# Minibinder variants against the sulfurtransferase subunit TusB

TusB is a subunit of the bacterial TusBCD complex, which relays sulfur for tRNA modification. The site on TusB combined its C-terminal strand with the neighbouring helices and loops. A 65-residue minibinder paired a short strand with that target strand and set its three helices against the surrounding surface.

Target sequence: MLHILNKAPHSDAAQQMLQAASGDDVLLLIEEAVQAALYPNWDGWHSGVSSIFLLAEDLSARGLHQVAVTNGLPMVEMDEFIVLTEQNEQIVTWY

Starting binder sequence: NKYIEEFAKQKKVYAGPTSSPNAKEMRRLVRKVKNEELKRKYLIRFLKSDEEEKKKTIEEVKKLL

Backbone model:
Amino acid sequence: MLHILNKAPHSDAAQQMLQAASGDDVLLLIEEAVQAALYPNWDGWHSGVSSIFLLAEDLSARGLHQVAVTNGLPMVEMDEFIVLTEQNEQIVTWY
Amino acid sequence: NKYIEEFAKQKKVYAGPTSSPNAKEMRRLVRKVKNEELKRKYLIRFLKSDEEEKKKTIEEVKKLL
């Protein structure tokens, strides 16, 4: 299952996503959710999901691309985003 | 998942299959969009919308192409 979050990491939407996510799931952080790059203690980093990705375009728009690179955070470009929507049977968008 | 069903009733989340006709059509179209910022904008809008708004997004991308 692909979970897409566009709200800030401390938001209710983020907490609800983490309650629903399981070990086989993938998280994709877009828009405001890429702020998680600034918070190494965010609970999502220890959620036990299979993968967490940040949309590189949204990181760049917020001046966070280098922070994500420095911290070794996984990033995806738009083509990889489209592939994630194909590789998962269900998508949940948290807003 | 019961959490997802409960949140969907509150209209705070959208959940759906990736193999729906609208999802397949959107992926086919959005791959043809050459401007990466527009590609991102339309795909994200599509994923955040109900099925009626999804159809409108598809029609807008078709006009762009």

All structures and binding effects here were computed rather than measured, with each outcome reflecting how a structure prediction model judged the interface. Each trial made one replacement in the current lead, the best design up to that point, and was compared with it.

## The paired strand

Trial 1 changed Gly16 to Phe in the binder's strand, and predicted binding became much stronger. Glycine had offered only a backbone hydrogen bond to target Ile91. Phenylalanine kept that bond and laid its ring against the same residue. The added hydrophobic contact probably helped, as may phenylalanine's greater preference for a strand conformation. New contacts also appeared elsewhere, including a backbone hydrogen bond between binder Lys12 and target Tyr95. This variant became the current lead.

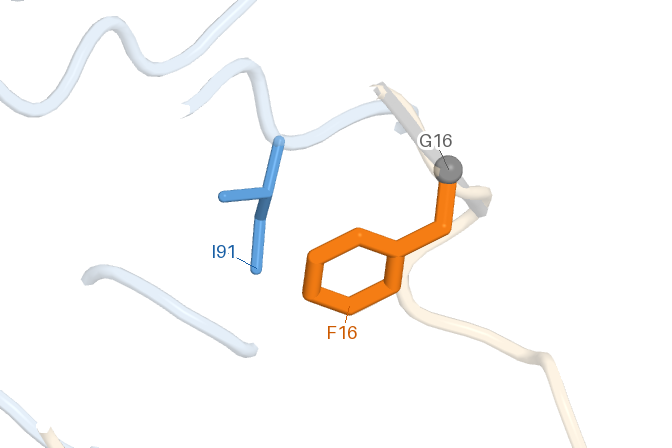
Gly16 to Phe beside target Ile91, with the old residue in gray, the new side chain in orange and the target in blue. These views use one predicted model apiece and draw its polar contacts as dashes; the description keeps to bonds found in a majority of the models.

In trial 2, Tyr14 to Leu in the same strand left predicted binding about the same, and the tyrosine stayed. Both residues made a backbone hydrogen bond with target Thr93 and rested against target Tyr95, so neither interaction appeared to need an aromatic ring.

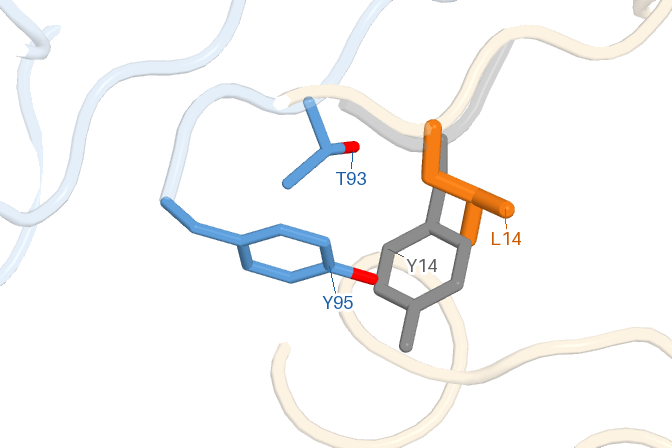
Tyr14 to Leu, with target Thr93 and Tyr95.

## The helical faces and the loop after helix 3

Trial 3 changed Arg31 to Gln in the binder's second helix, and the modelled interface deteriorated. Glutamine still lay against target Ile82 but, being neutral, could not replace arginine's salt bridge with target Glu86. Losing that charge pair was the likely cause, and Arg31 was retained.

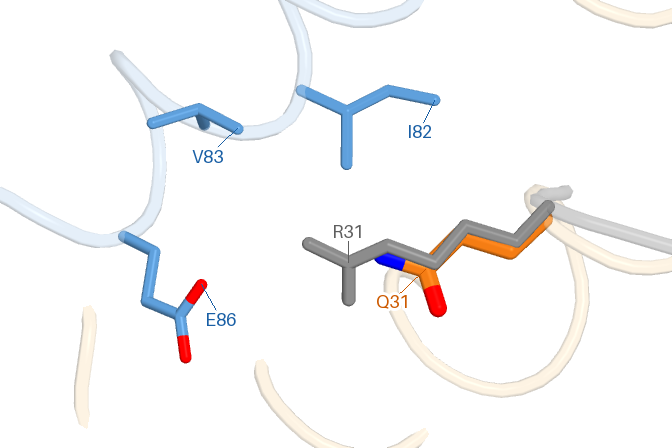
Arg31 to Gln, with target Ile82, Val83 and Glu86.

Ile4 to Val, in the binder's first helix, made no appreciable difference to predicted binding in trial 4. Valine is one carbon smaller, yet it reached target Met1 and Val92 as isoleucine had. The current lead was unchanged.

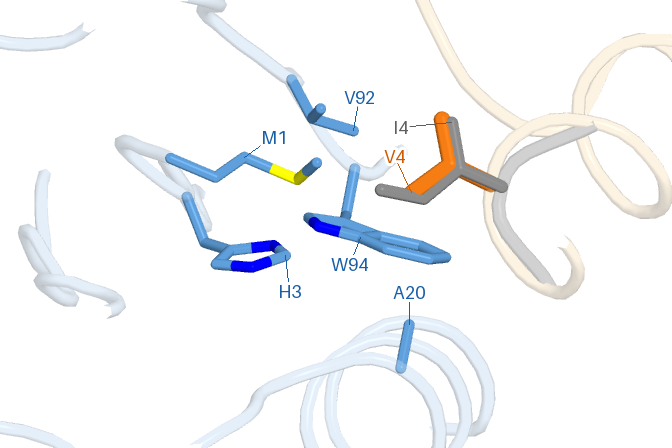
Binder Ile4 to Val, with target Met1, His3, Ala20, Val92 and Trp94.

Trial 5 changed Ile44 to Val in the binder's third helix, and the modelled interface held level. The shorter side chain lost touch with target Glu31 but kept the hydrophobic contacts with target Ile30 and Phe81, which may have mattered more. Isoleucine remained in place.

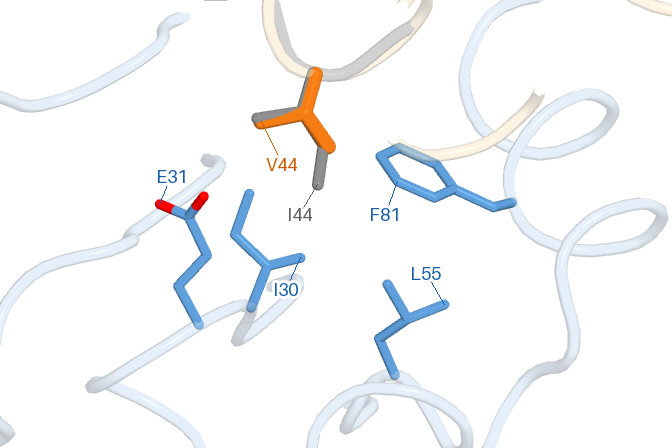
Ile44 to Val, with target Ile30, Glu31, Leu55 and Phe81.

In trial 6, Lys48 to Phe in the loop after that helix improved the modelled interface. Lysine had touched target Asn6 and Thr93 and formed a salt bridge with target Glu31. Phenylalanine gave up the bridge, kept the other contacts and also reached the target's Ile4, Ile30 and Tyr95. This largely nonpolar patch apparently suited a ring better than a charged amine. The replacement was carried forward, although binder Lys12 lost its backbone bond to target Tyr95.

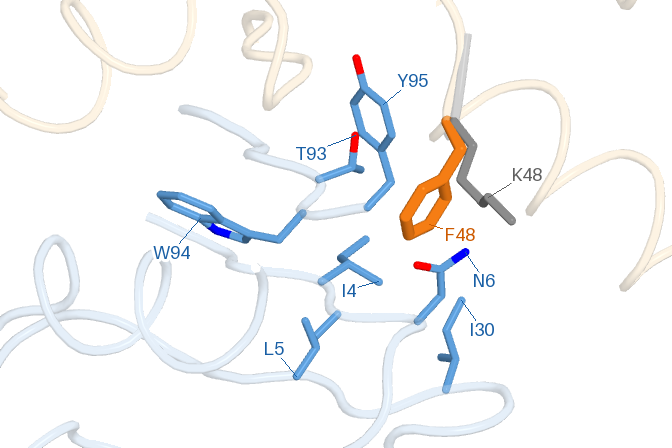
Lys48 to Phe among target residues including Ile4, Asn6, Ile30, Thr93 and Tyr95.

Trial 7 changed Leu43 to Phe in the binder's third helix, with essentially no effect on predicted binding. The ring kept leucine's contacts with target Met78 and Phe81 and added Ile82 and Thr85. Meanwhile, binder Leu47 lost contact with target Thr85 and Ile91, so the gains and losses may have cancelled. Leu43 was kept.

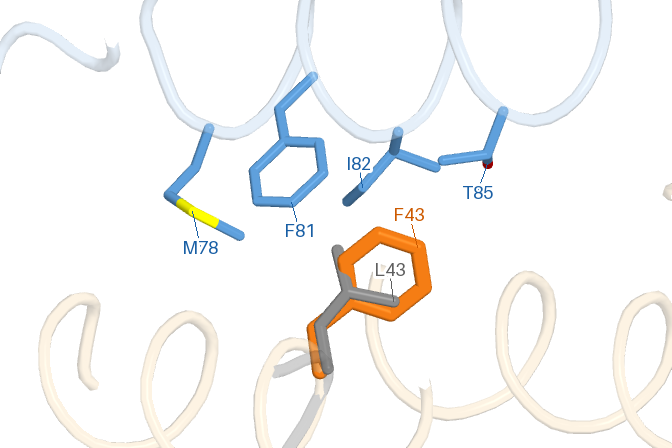
Leu43 to Phe, with target Met78, Phe81, Ile82 and Thr85.

## Helix 1 and the loops flanking the strand

With Phe7 to Leu in the binder's first helix, trial 8 gave stronger predicted binding. Both side chains sat against target Gln16 and Trp94, and the differences lay nearby. Binder Tyr3 gained contact with target Gln16 and a hydrogen bond to Gln19, while binder Ile4 reached target Ala20. Binder Asn1 lost its hydrogen bond to the Ala20 backbone. The smaller leucine may have let the helix settle more favorably, and it entered the current lead.

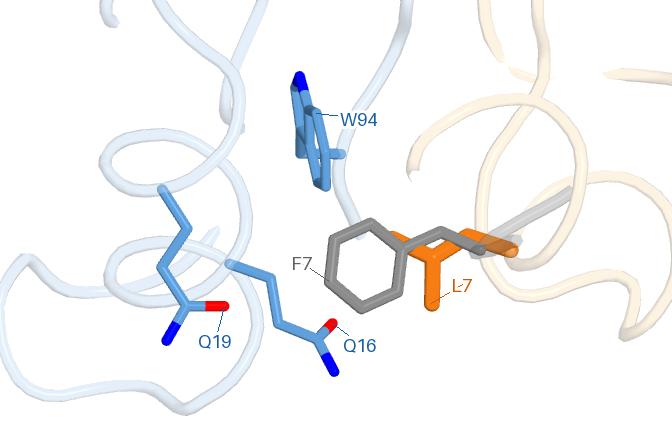
Phe7 to Leu, with target Gln16, Gln19 and Trp94.

Trial 9 changed Tyr3 to Leu in the same helix, and the modelled interface neither improved nor deteriorated. Leucine stayed against target Gln19 and Ala20 but lost the Gln16 contact and the hydrogen bond to Gln19. Binder Asn1 regained its bond to target Ala20, possibly compensating. The replacement was not adopted.

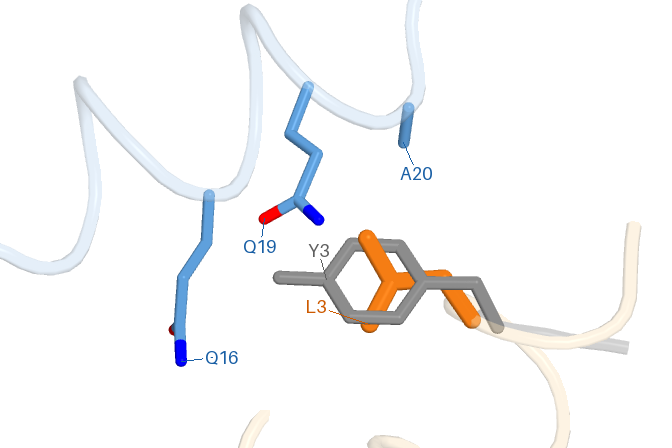
Tyr3 to Leu, with target Gln16, Gln19 and Ala20.

In trial 10, Lys12 to Met in the loop before the binder's strand left predicted binding where it was. Lysine had only grazed target Tyr95, and methionine merely brushed target Gln16 and Tyr95. A hydrophobic side chain seemed to have little to bury there, and Lys12 stayed.

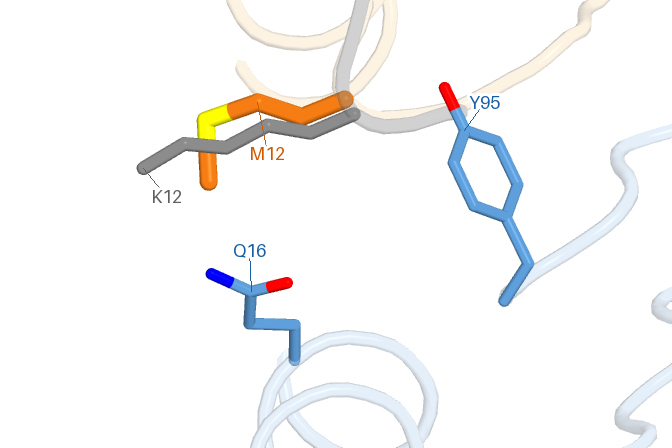
Lys12 to Met, with target Gln16 and Tyr95.

Thr18 to Leu, in the loop after the binder's strand, gave comparable predicted binding in trial 11. Threonine's hydroxyl had bonded to the backbone of target Asn88 and Glu89, which leucine's side chain could not do. The main-chain bond with Glu89 survived, as did contacts with target Thr85, Asn88, Gln90 and Ile91, and these may have sufficed. The current lead kept threonine.

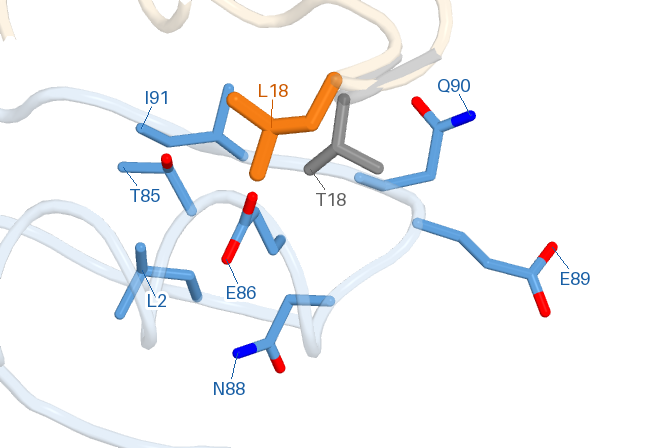
Thr18 to Leu among target residues including Thr85, Asn88, Glu89, Gln90 and Ile91.

## Along the target's C-terminal strand

Trial 12 changed binder Phe16 to Trp, and predicted binding was weaker. Both residues made the backbone bond and side-chain contact with target Ile91, so the contacts did not explain the drop. Since phenylalanine also outperformed glycine, the position may have rewarded a hydrophobic side chain while accommodating the bulkier indole less well. Phe16 was retained.

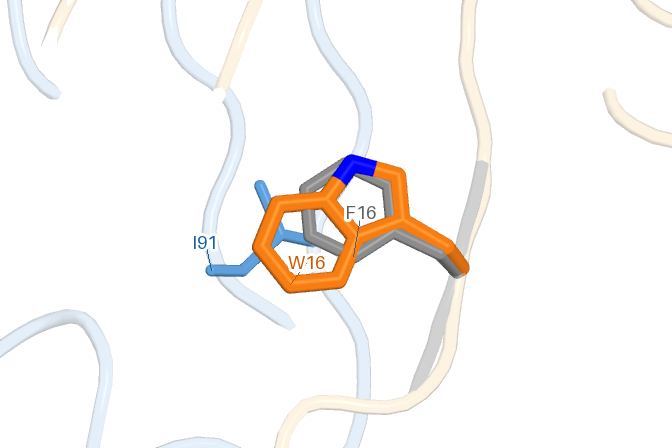
Phe16 to Trp, with target Ile91.

In trial 13, Tyr14 to His in the binder's strand produced no real change in predicted binding and was set aside. Like tyrosine and leucine, histidine bonded through its backbone to target Thr93 and lay against target Tyr95. That tolerance suggested that strand pairing mattered more here than side-chain identity.

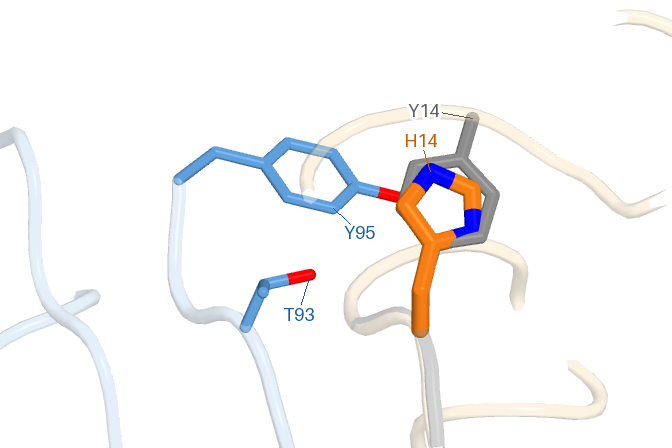
Tyr14 to His, with target Thr93 and Tyr95.

Trial 14 repeated binder Ile4 to Val, now alongside Leu7 and Phe48, and predicted binding again stayed level. In this background isoleucine touched target Met1, Ala20, Val92 and Trp94, whereas valine reached only Val92 and Trp94. The return of binder Asn1's hydrogen bond to target Ala20 may have offset the loss. Isoleucine was kept.

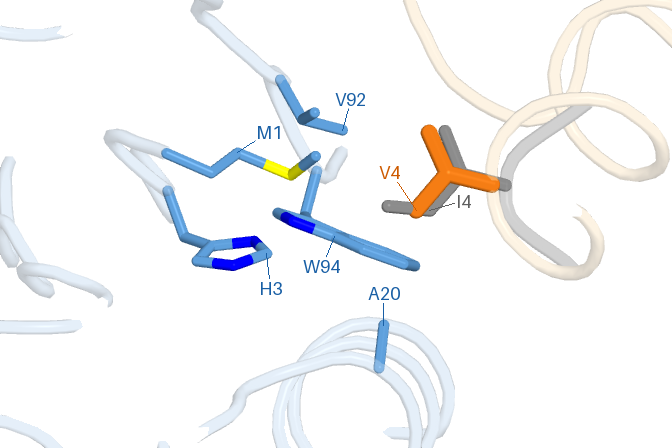
Binder Ile4 to Val, shown against target Met1, His3, Ala20, Val92 and Trp94.

## The rim of the interface

Trial 15 changed Asn1 to Glu at the binder's N-terminus, and the modelled interface deteriorated sharply. In the current lead, asparagine only skimmed target Ala20, and glutamate found no consistent partner. So small a change in contacts did not account for the effect, although the added negative charge may have been unfavorable. Asn1 stayed.

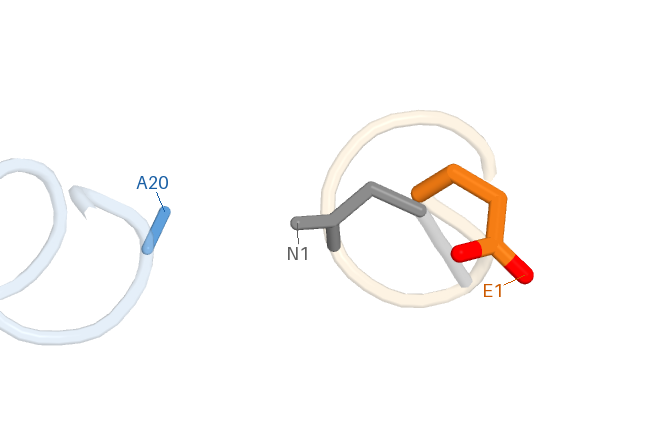
Asn1 to Glu, with target Ala20.

In trial 16, Glu37 to Tyr in the binder's third helix left predicted binding much as before. Glutamate had made only glancing contact with target Glu57, and tyrosine made no lasting contact at all. The position was probably too peripheral for removal of a like charge to matter, and the current lead stood.

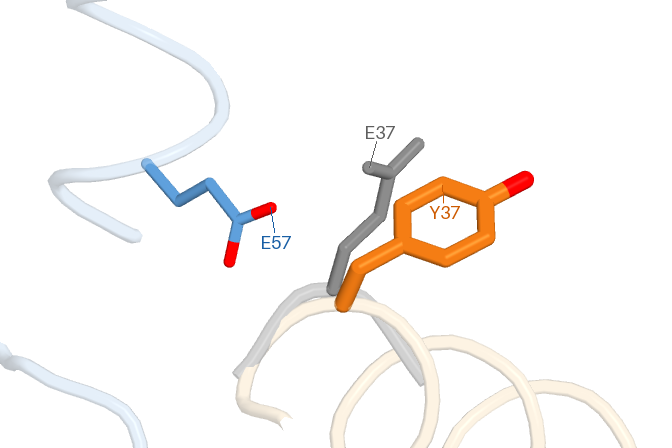
Glu37 to Tyr, with target Glu57.

## The whole interface

The best design overall came from trial 8 and combined Gly16 to Phe, Lys48 to Phe and Phe7 to Leu. Its predicted binding was much stronger than that of the starting design, and its interface was modelled with confidence.

Final binder sequence: NKYIEELAKQKKVYAFPTSSPNAKEMRRLVRKVKNEELKRKYLIRFLFSDEEEKKKTIEEVKKLL

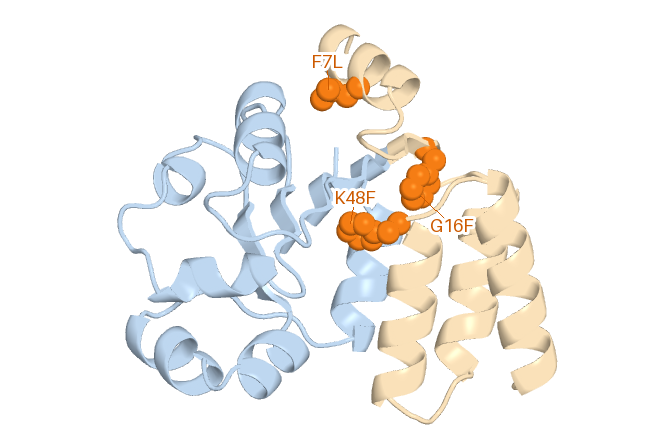
The final complex, with TusB in pale blue, the binder in pale orange and the side chains that differ from the start as orange spheres.

The predictions favored a binder that paired its backbone at positions 14, 16 and 18 with target Thr93, Ile91 and Glu89, and surrounded that pairing with suitably sized hydrophobic side chains. Phenylalanine was preferred at binder position 16, against target Ile91, and at position 48, against target Ile4, Ile30 and Tyr95. Leucine was preferred at position 7, beside target Trp94.

On the helical face, the predictions favored a positive side chain at binder position 31, opposite target Glu86. Binder Leu43, Ile44 and Leu47 covered target Phe81, with other hydrophobic residues tolerated at 43 and 44. Binder Lys39 paired with target Asp79, and binder Arg40 with target Glu31 and Asp58, though neither position was varied. Binder positions 3, 4, 12, 14, 18 and 37 accepted the alternatives tried without clear gain.

In the binder, the predictions argued against glycine or tryptophan at position 16, neutral glutamine in place of Arg31, and glutamate at the N-terminus.